Scientist: The starting design is a nanobody against a DUF488 domain-containing protein from Cyanobacteriota.

Target: MLTSYYAVTPPETPGAICISRGMPHRTRYRRYWPLAPGKWFKSVSRATYLSRYRTILDALDPERVWAELYELAAGAEPILLCFESPQGFCHRRLAARWLASNLGVTVPEGRLENGRRITVAPW

Nanobody: QVQLVESGGGLVQAGDSLRLSCAASGRTDSIIWMGWFRQAPGKERERVASIFVPNGRTDYADSVKGRFTISRDNAKRTLYLQMNTLKPEDTAVYYCAAVDRDSHFYWGQGTQVTVSS

Folding the sequences together gives this model.
Amino acid sequence: MLTSYYAVTPPETPGAICISRGMPHRTRYRRYWPLAPGKWFKSVSRATYLSRYRTILDALDPERVWAELYELAAGAEPILLCFESPQGFCHRRLAARWLASNLGVTVPEGRLENGRRITVAPW
Amino acid sequence: QVQLVESGGGLVQAGDSLRLSCAASGRTDSIIWMGWFRQAPGKERERVASIFVPNGRTDYADSVKGRFTISRDNAKRTLYLQMNTLKPEDTAVYYCAAVDRDSHFYWGQGTQVTVSS
Repeated sequence: MLTSYYAVTPPETPGAICISRGMPHRTRYRRYWPLAPGKWFKSVSRATYLSRYRTILDALDPERVWAELYELAAGAEPILLCFESPQGFCHRRLAARWLASNLGVTVPEGRLENGRRITVAPW
Repeated sequence: QVQLVESGGGLVQAGDSLRLSCAASGRTDSIIWMGWFRQAPGKERERVASIFVPNGRTDYADSVKGRFTISRDNAKRTLYLQMNTLKPEDTAVYYCAAVDRDSHFYWGQGTQVTVSS
């Protein structure tokens, strides 16, 4: 399981999953709504964003989220997608750290090249 | 590396039971999640049942709840799927799957299950 962003992940990429509230214009990614931020995501301070997104995660079951993401990926490696580059603020990093801390796994930032994992950040 | 080998598939009648086995070998200590997937002709591969290895918690697709049971024998490193009250709609290739601590995904070769009416 990886995190990545739309600019480096075409819609046909196996295992590509949208976890943002929107997606790039005229694209169709598979979508996993439970990890999306609320409608407030553009209208709050970063501090309020972090607090509200933590509340979303606290209400989720990490083992069920894990199983559902692997099911949605239909046998491919899940790639959790937002808009921001790895240097930008994005909830995908918070989701990755939440899965890692609760399940004892790693969910790095990266991409697939020729079926190989290229890790950009360990989070 | 992890290797997965499924067995126990076959041709059965509707209402019959069947038990699938998946033997895991290699670096099995790193496995944190295992599951059974199935793929029917012309459909995408779907999760049937899964187990979170550290605590033994199970999860099932709605279509198999109450009929199928996933279990794991830690000593033998074997995953099982007990399939009761089989239906023609359960006809598929069944795959064993595992995920390790680095979140790498592993597949078995698959075993055919065919349920005739």

Numbering each chain sequentially, without an antibody scheme, how does it sit?

Colleague: The structures and effects here are all computed, and none has been confirmed by experiment. Binder I32, W33, V99 and F105 gather around target W66 and Y70. CDR2 meets target D61, E63 and R64, while the CDR3 backbone hydrogen-bonds to target M1 and T106. Framework E44 and R47 form salt bridges with target R30 and E71.

Scientist: What about W33F, S103T and F105L? W33 lies against target W66 and Y70, and F105 against Y70. S103 touches target W66 and hydrogen-bonds to M1, T106 and R117.

Colleague: This candidate is predicted to be strongly beneficial and becomes the template, the design that further substitutions build on. T103 keeps serine's bonds and also touches target V105, plausibly through its extra methyl. L105 adds target A76 and E77, with a backbone hydrogen bond to E77, while F33 keeps only W66. The fit may be closer, but no single substitution can take the credit.

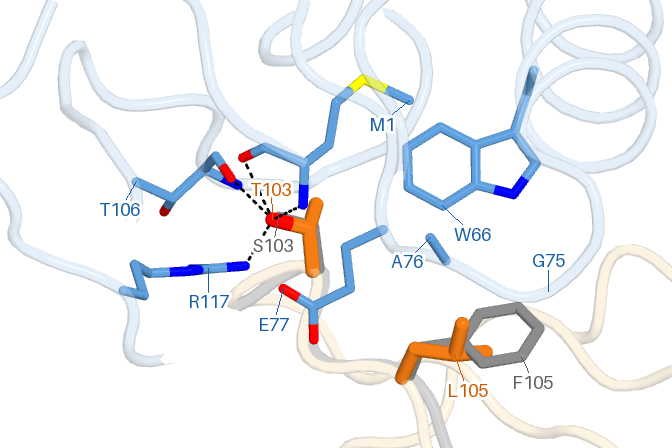
S103T and F105L, with old side chains gray, new ones orange and target residues, including M1, W66 and E77, blue. Only one of the repeated predictions is pictured each time, with dashes for its possible hydrogen bonds; the description keeps to bonds found in a majority of the models.

Scientist: And I32Y, R57W and D100M? I32 rests on target V105, which D100 grazes, and R57 forms salt bridges with target D61 and E63.

Colleague: Together they are predicted to be strongly deleterious. No reliable pose emerges, so the new contacts are unknown. Tryptophan cannot supply arginine's charge, and the added bulk may crowd the interface.

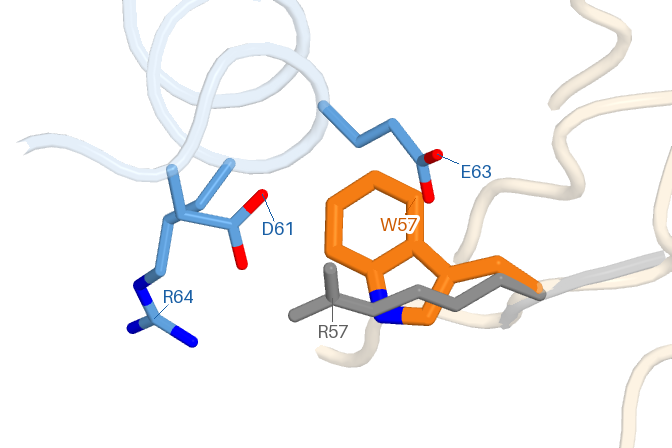
R57W overlaid on the template's pose, beside target D61, E63 and R64.

Scientist: How do F33I, F52Y and T103Y fare? F33 touches target W66, F52 meets target E63 and L103, and T103 nestles among target M1, W66 and V105.

Colleague: The prediction is strongly deleterious, with no dependable placement. Tyrosine may be too large for threonine's niche, though either other substitution could contribute.

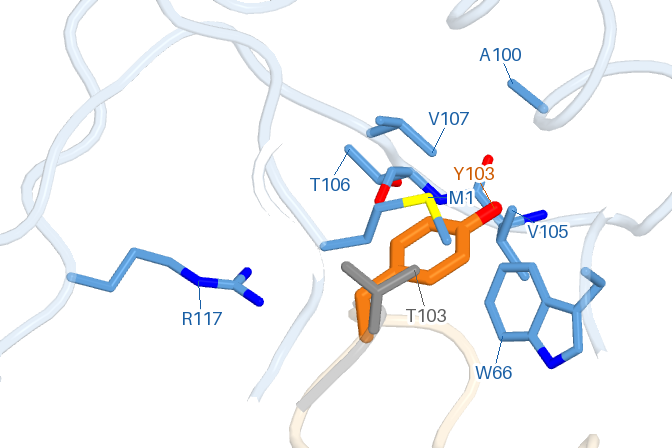
T103Y overlaid on the template's pose, near target M1, W66 and V105.

Scientist: Take I32F, D100N and T103I. All three original residues touch target V105, D100 only faintly.

Colleague: That set is predicted to be highly deleterious and leaves the pose uncertain. Isoleucine is branched like threonine but lacks its hydroxyl, so lost hydrogen bonding is one possible cause.

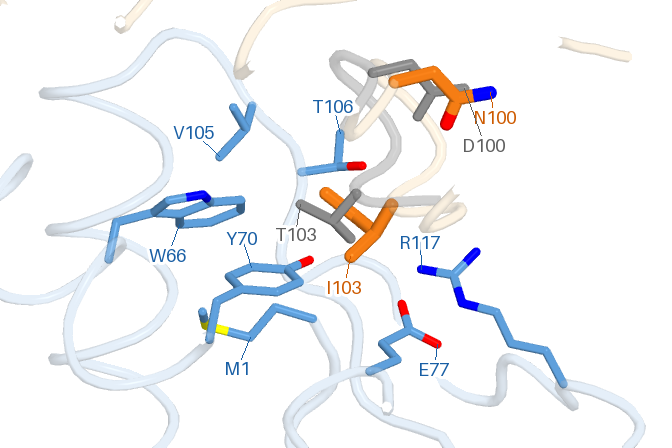
T103I and D100N with target residues including M1, V105 and T106.

Scientist: What does F52L do alone, where the ring lies against target E63 and L103?

Colleague: It is predicted to be deleterious. Leucine reaches the same residues, so the contacts don't explain the loss. A flat ring may simply cover this surface better.

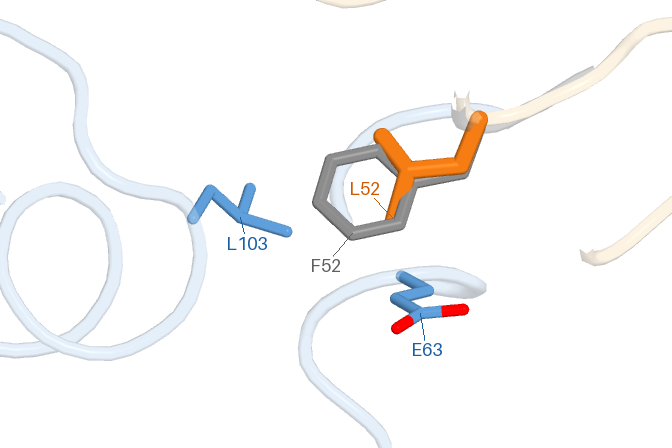
F52L beside target E63 and L103.

Scientist: Consider F33L, F52N and T103I. F33 and T103 both touch target W66, and F52 leans on target E63 and L103.

Colleague: A strongly deleterious effect is predicted, without a trustworthy pose. Two rings and a hydroxyl disappear at once, probably costing both packing and hydrogen bonds.

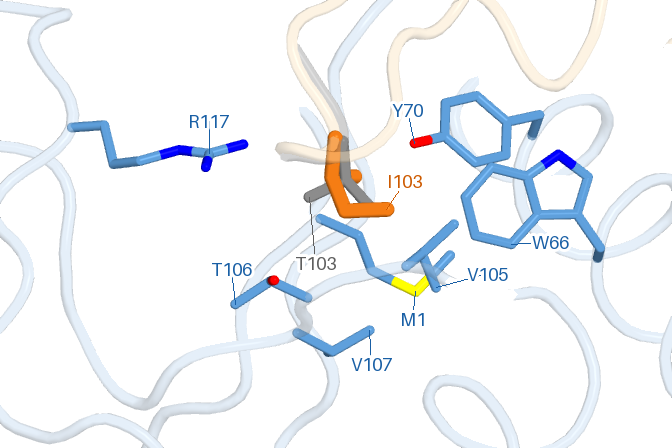
T103I overlaid on the template's pose, near target M1, W66 and T106.

Scientist: And F33T by itself, replacing the ring against target W66?

Colleague: It is predicted to be strongly deleterious, and the nanobody cannot be placed with confidence. That suggests a small polar side chain is a poor replacement for an aromatic partner to the tryptophan.

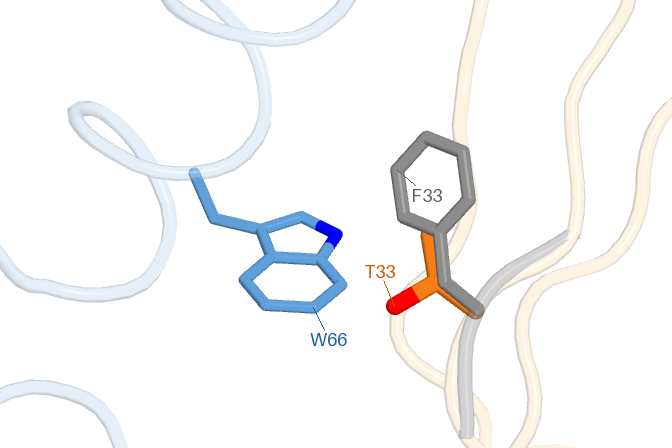
F33T overlaid on the template's pose, beside target W66.

Scientist: What of S50I, R101K and T103Y? S50 brushes target A67, R101 pairs backbones with target T106, and T103 does so with target M1.

Colleague: This candidate is also predicted to be severely deleterious, its pose unresolved. Lysine could keep a backbone bond, so bulk at 50 or 103 seems the likelier cause.

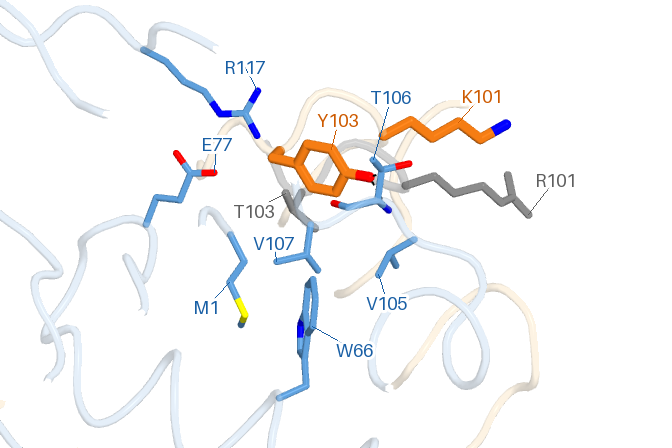
T103Y and R101K with target residues including M1, T106 and R117.

Scientist: How about L105W? The leucine touches target Y70, A76 and E77.

Colleague: The predicted effect is strongly deleterious. Tryptophan keeps target Y70 and bonds to the A76 backbone, but loses E77. Binder I32 gains target L103, yet H104 loses its packing on target R117 and T103 its backbone bond there. The large ring may displace CDR3.

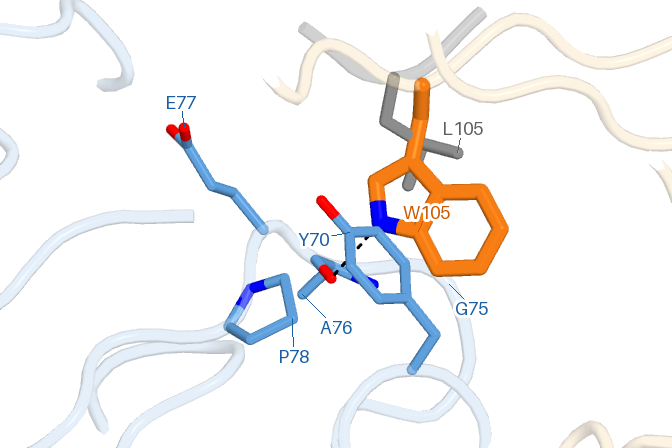
L105W near target Y70, A76 and E77.

Scientist: N55 hydrogen-bonds to target E63. What happens with N55S?

Colleague: It is predicted to be beneficial and joins the template. Serine keeps the bond, and binder F33 gains target A67 and Y70, although R47 leaves A67 and R57 loses its salt bridge to E63. A shorter donor may let the nanobody settle differently against the target helix.

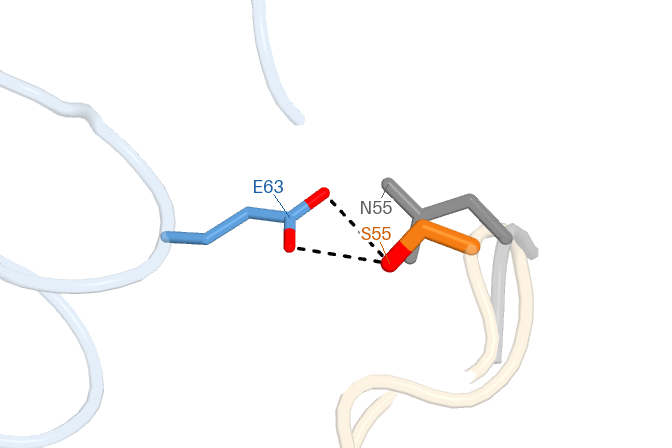
N55S beside target E63.

Scientist: And I32V, R57S and H104I? I32 touches target W66 and V105, and H104 target R117. R57 pairs with target D61 and rests on E63, near the similarly charged R64.

Colleague: They are predicted to be neutral, so the template stays. V32 keeps target V105, I104 keeps target R117, and S57 hydrogen-bonds to target E63. That bond and reduced repulsion may offset losing the salt bridge and some CDR3 backbone bonds.

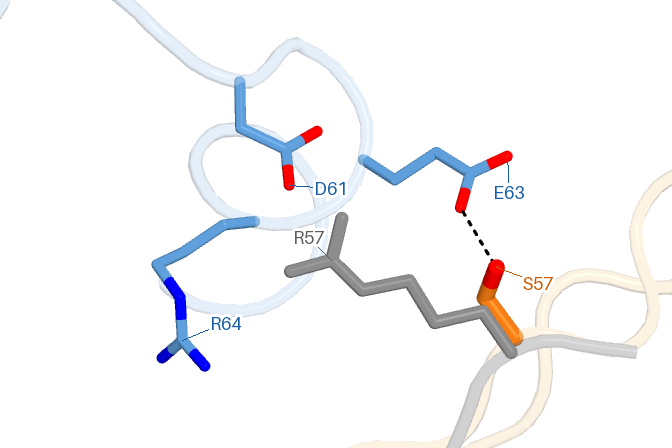
R57S beside target D61, E63 and R64.

Scientist: What about S55A, given serine's hydrogen bond to target E63?

Colleague: Alanine is predicted to be deleterious. It merely grazes E63, binder F33 loses target Y70, and binder D59 loses its salt bridge to target R64. The missing hydroxyl probably outweighs a new bond from R101 to the backbone of target G104.

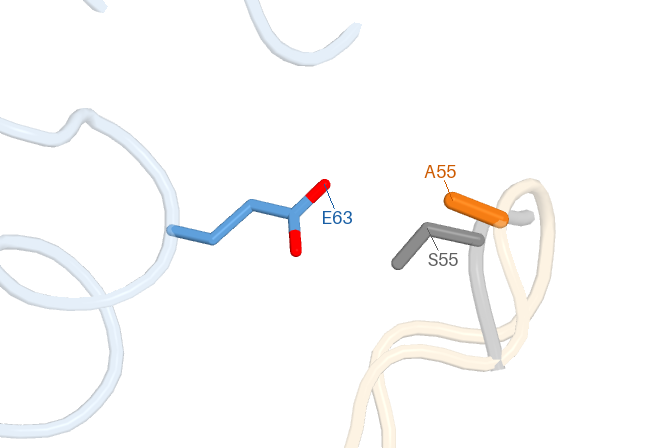
S55A beside target E63.

Scientist: And I32V alone, where isoleucine meets target W66 and V105?

Colleague: The prediction is neutral, and I32 stays. Valine retains only V105, suggesting that this position's contact with W66 is dispensable.

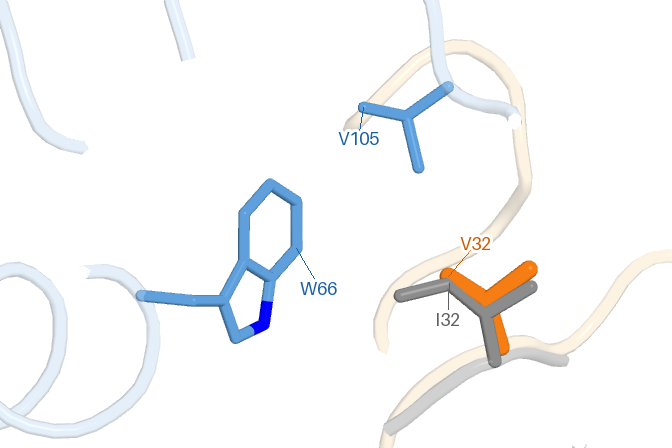
I32V beside target W66 and V105.

Scientist: Take P54K, D102E and H104I. P54 has no consistent contact, D102 bonds through its backbone to target R117, and H104 rests against that arginine.

Colleague: The combination is predicted to be beneficial and becomes the template. K54 still has no regular partner, while E102 and I104 keep their predecessors' contacts. Elsewhere, binder F37, F52 and R57 gain packing on target G75, W66 and R64 respectively, while D59's salt bridge and a backbone bond each from T103 and L105 disappear. The gain may be indirect, and its source isn't isolated.

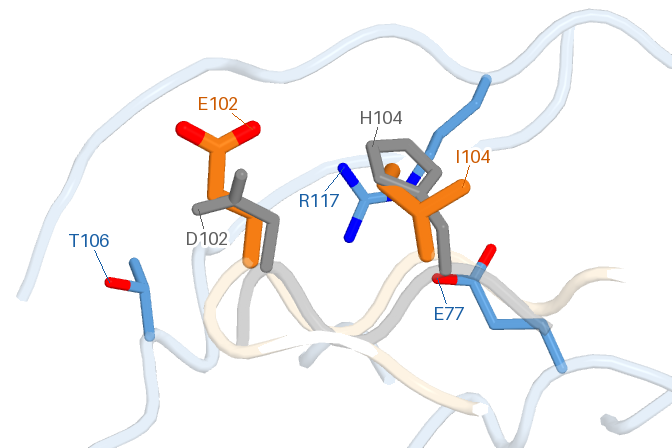
D102E and H104I near target E77, T106 and R117.

Scientist: F52 now touches target E63 and W66. How does F52Y fare alone?

Colleague: It is predicted to be strongly deleterious. Tyrosine keeps E63 but loses W66, and the packing just gained by F37 and R57 goes too. There may be no room or bonding partner for the hydroxyl.

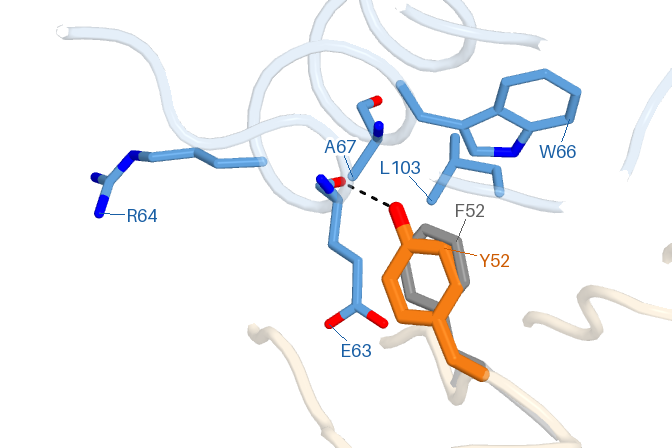
F52Y near target E63, W66 and L103.

Scientist: What about F52N, T103R and L105G? F52 meets target E63 and W66, T103 sits among target M1, W66 and V105, and L105 touches target A76.

Colleague: These are predicted to be severely deleterious, with no credible pose. Asparagine and glycine remove nonpolar surface, while arginine may crowd its niche or repel target R117.

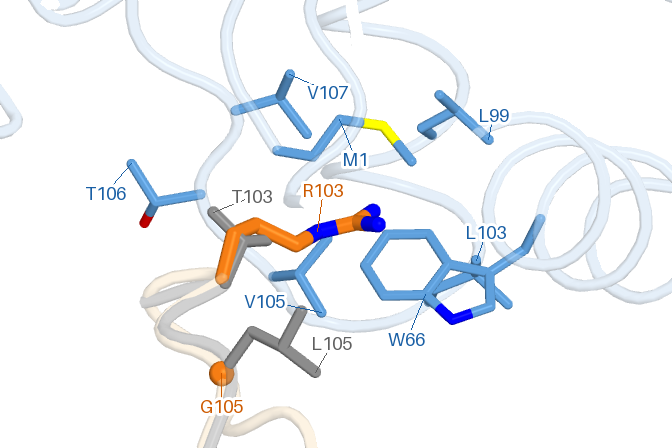
T103R and L105G overlaid on the template's pose, with target residues including M1, W66 and V105.

Scientist: And L105M, replacing the leucine against target A76?

Colleague: Methionine is predicted to be neutral, so leucine stays. It touches target Y70 instead, and binder W107 loses its bond to the backbone of target G75. One nonpolar contact seems to stand in for another.

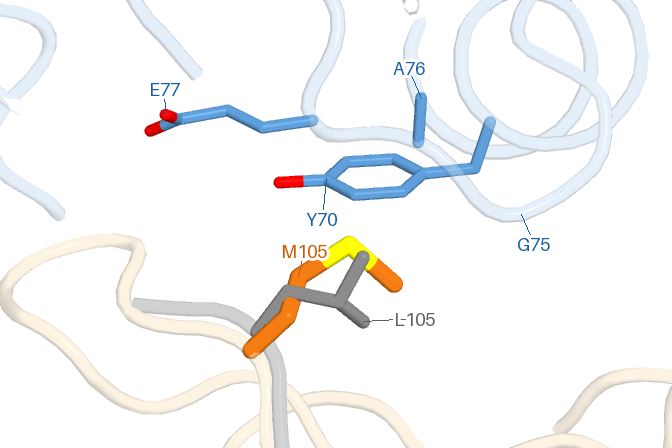
L105M beside target Y70, G75, A76 and E77.

Scientist: Which design comes out best overall?

Colleague: The template carrying W33F, P54K, N55S, D102E, S103T, H104I and F105L. It is predicted to be far better than the start, with a confidently modelled interface.

Its sequence: QVQLVESGGGLVQAGDSLRLSCAASGRTDSIIFMGWFRQAPGKERERVASIFVKSGRTDYADSVKGRFTISRDNAKRTLYLQMNTLKPEDTAVYYCAAVDRETILYWGQGTQVTVSS

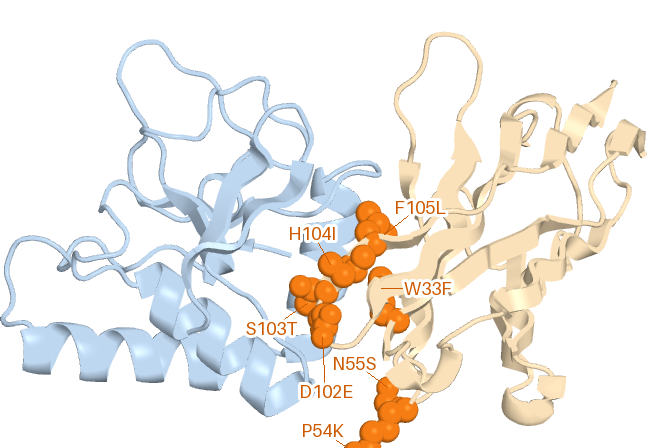
The whole final complex, with the target pale blue, the binder pale orange and side chains that differ from the start as orange spheres.

Scientist: So what does this target want from a binder?

Colleague: The predictions favor nonpolar packing around target W66 and Y70, especially phenylalanine at binder 33 and 52. They favor a short hydrogen-bond donor at 55 for target E63, and leucine or methionine at 105, while 32 accepts isoleucine or valine. Threonine at 103 links target M1, T106 and R117. Every candidate with a larger residue there fares much worse, though each carries other substitutions too. The framework salt bridges and CDR3 backbone pairing persist, but their worth isn't tested separately. The clearest things to avoid, on these predictions, are threonine at 33, leucine or tyrosine at 52, alanine at 55 and tryptophan at 105.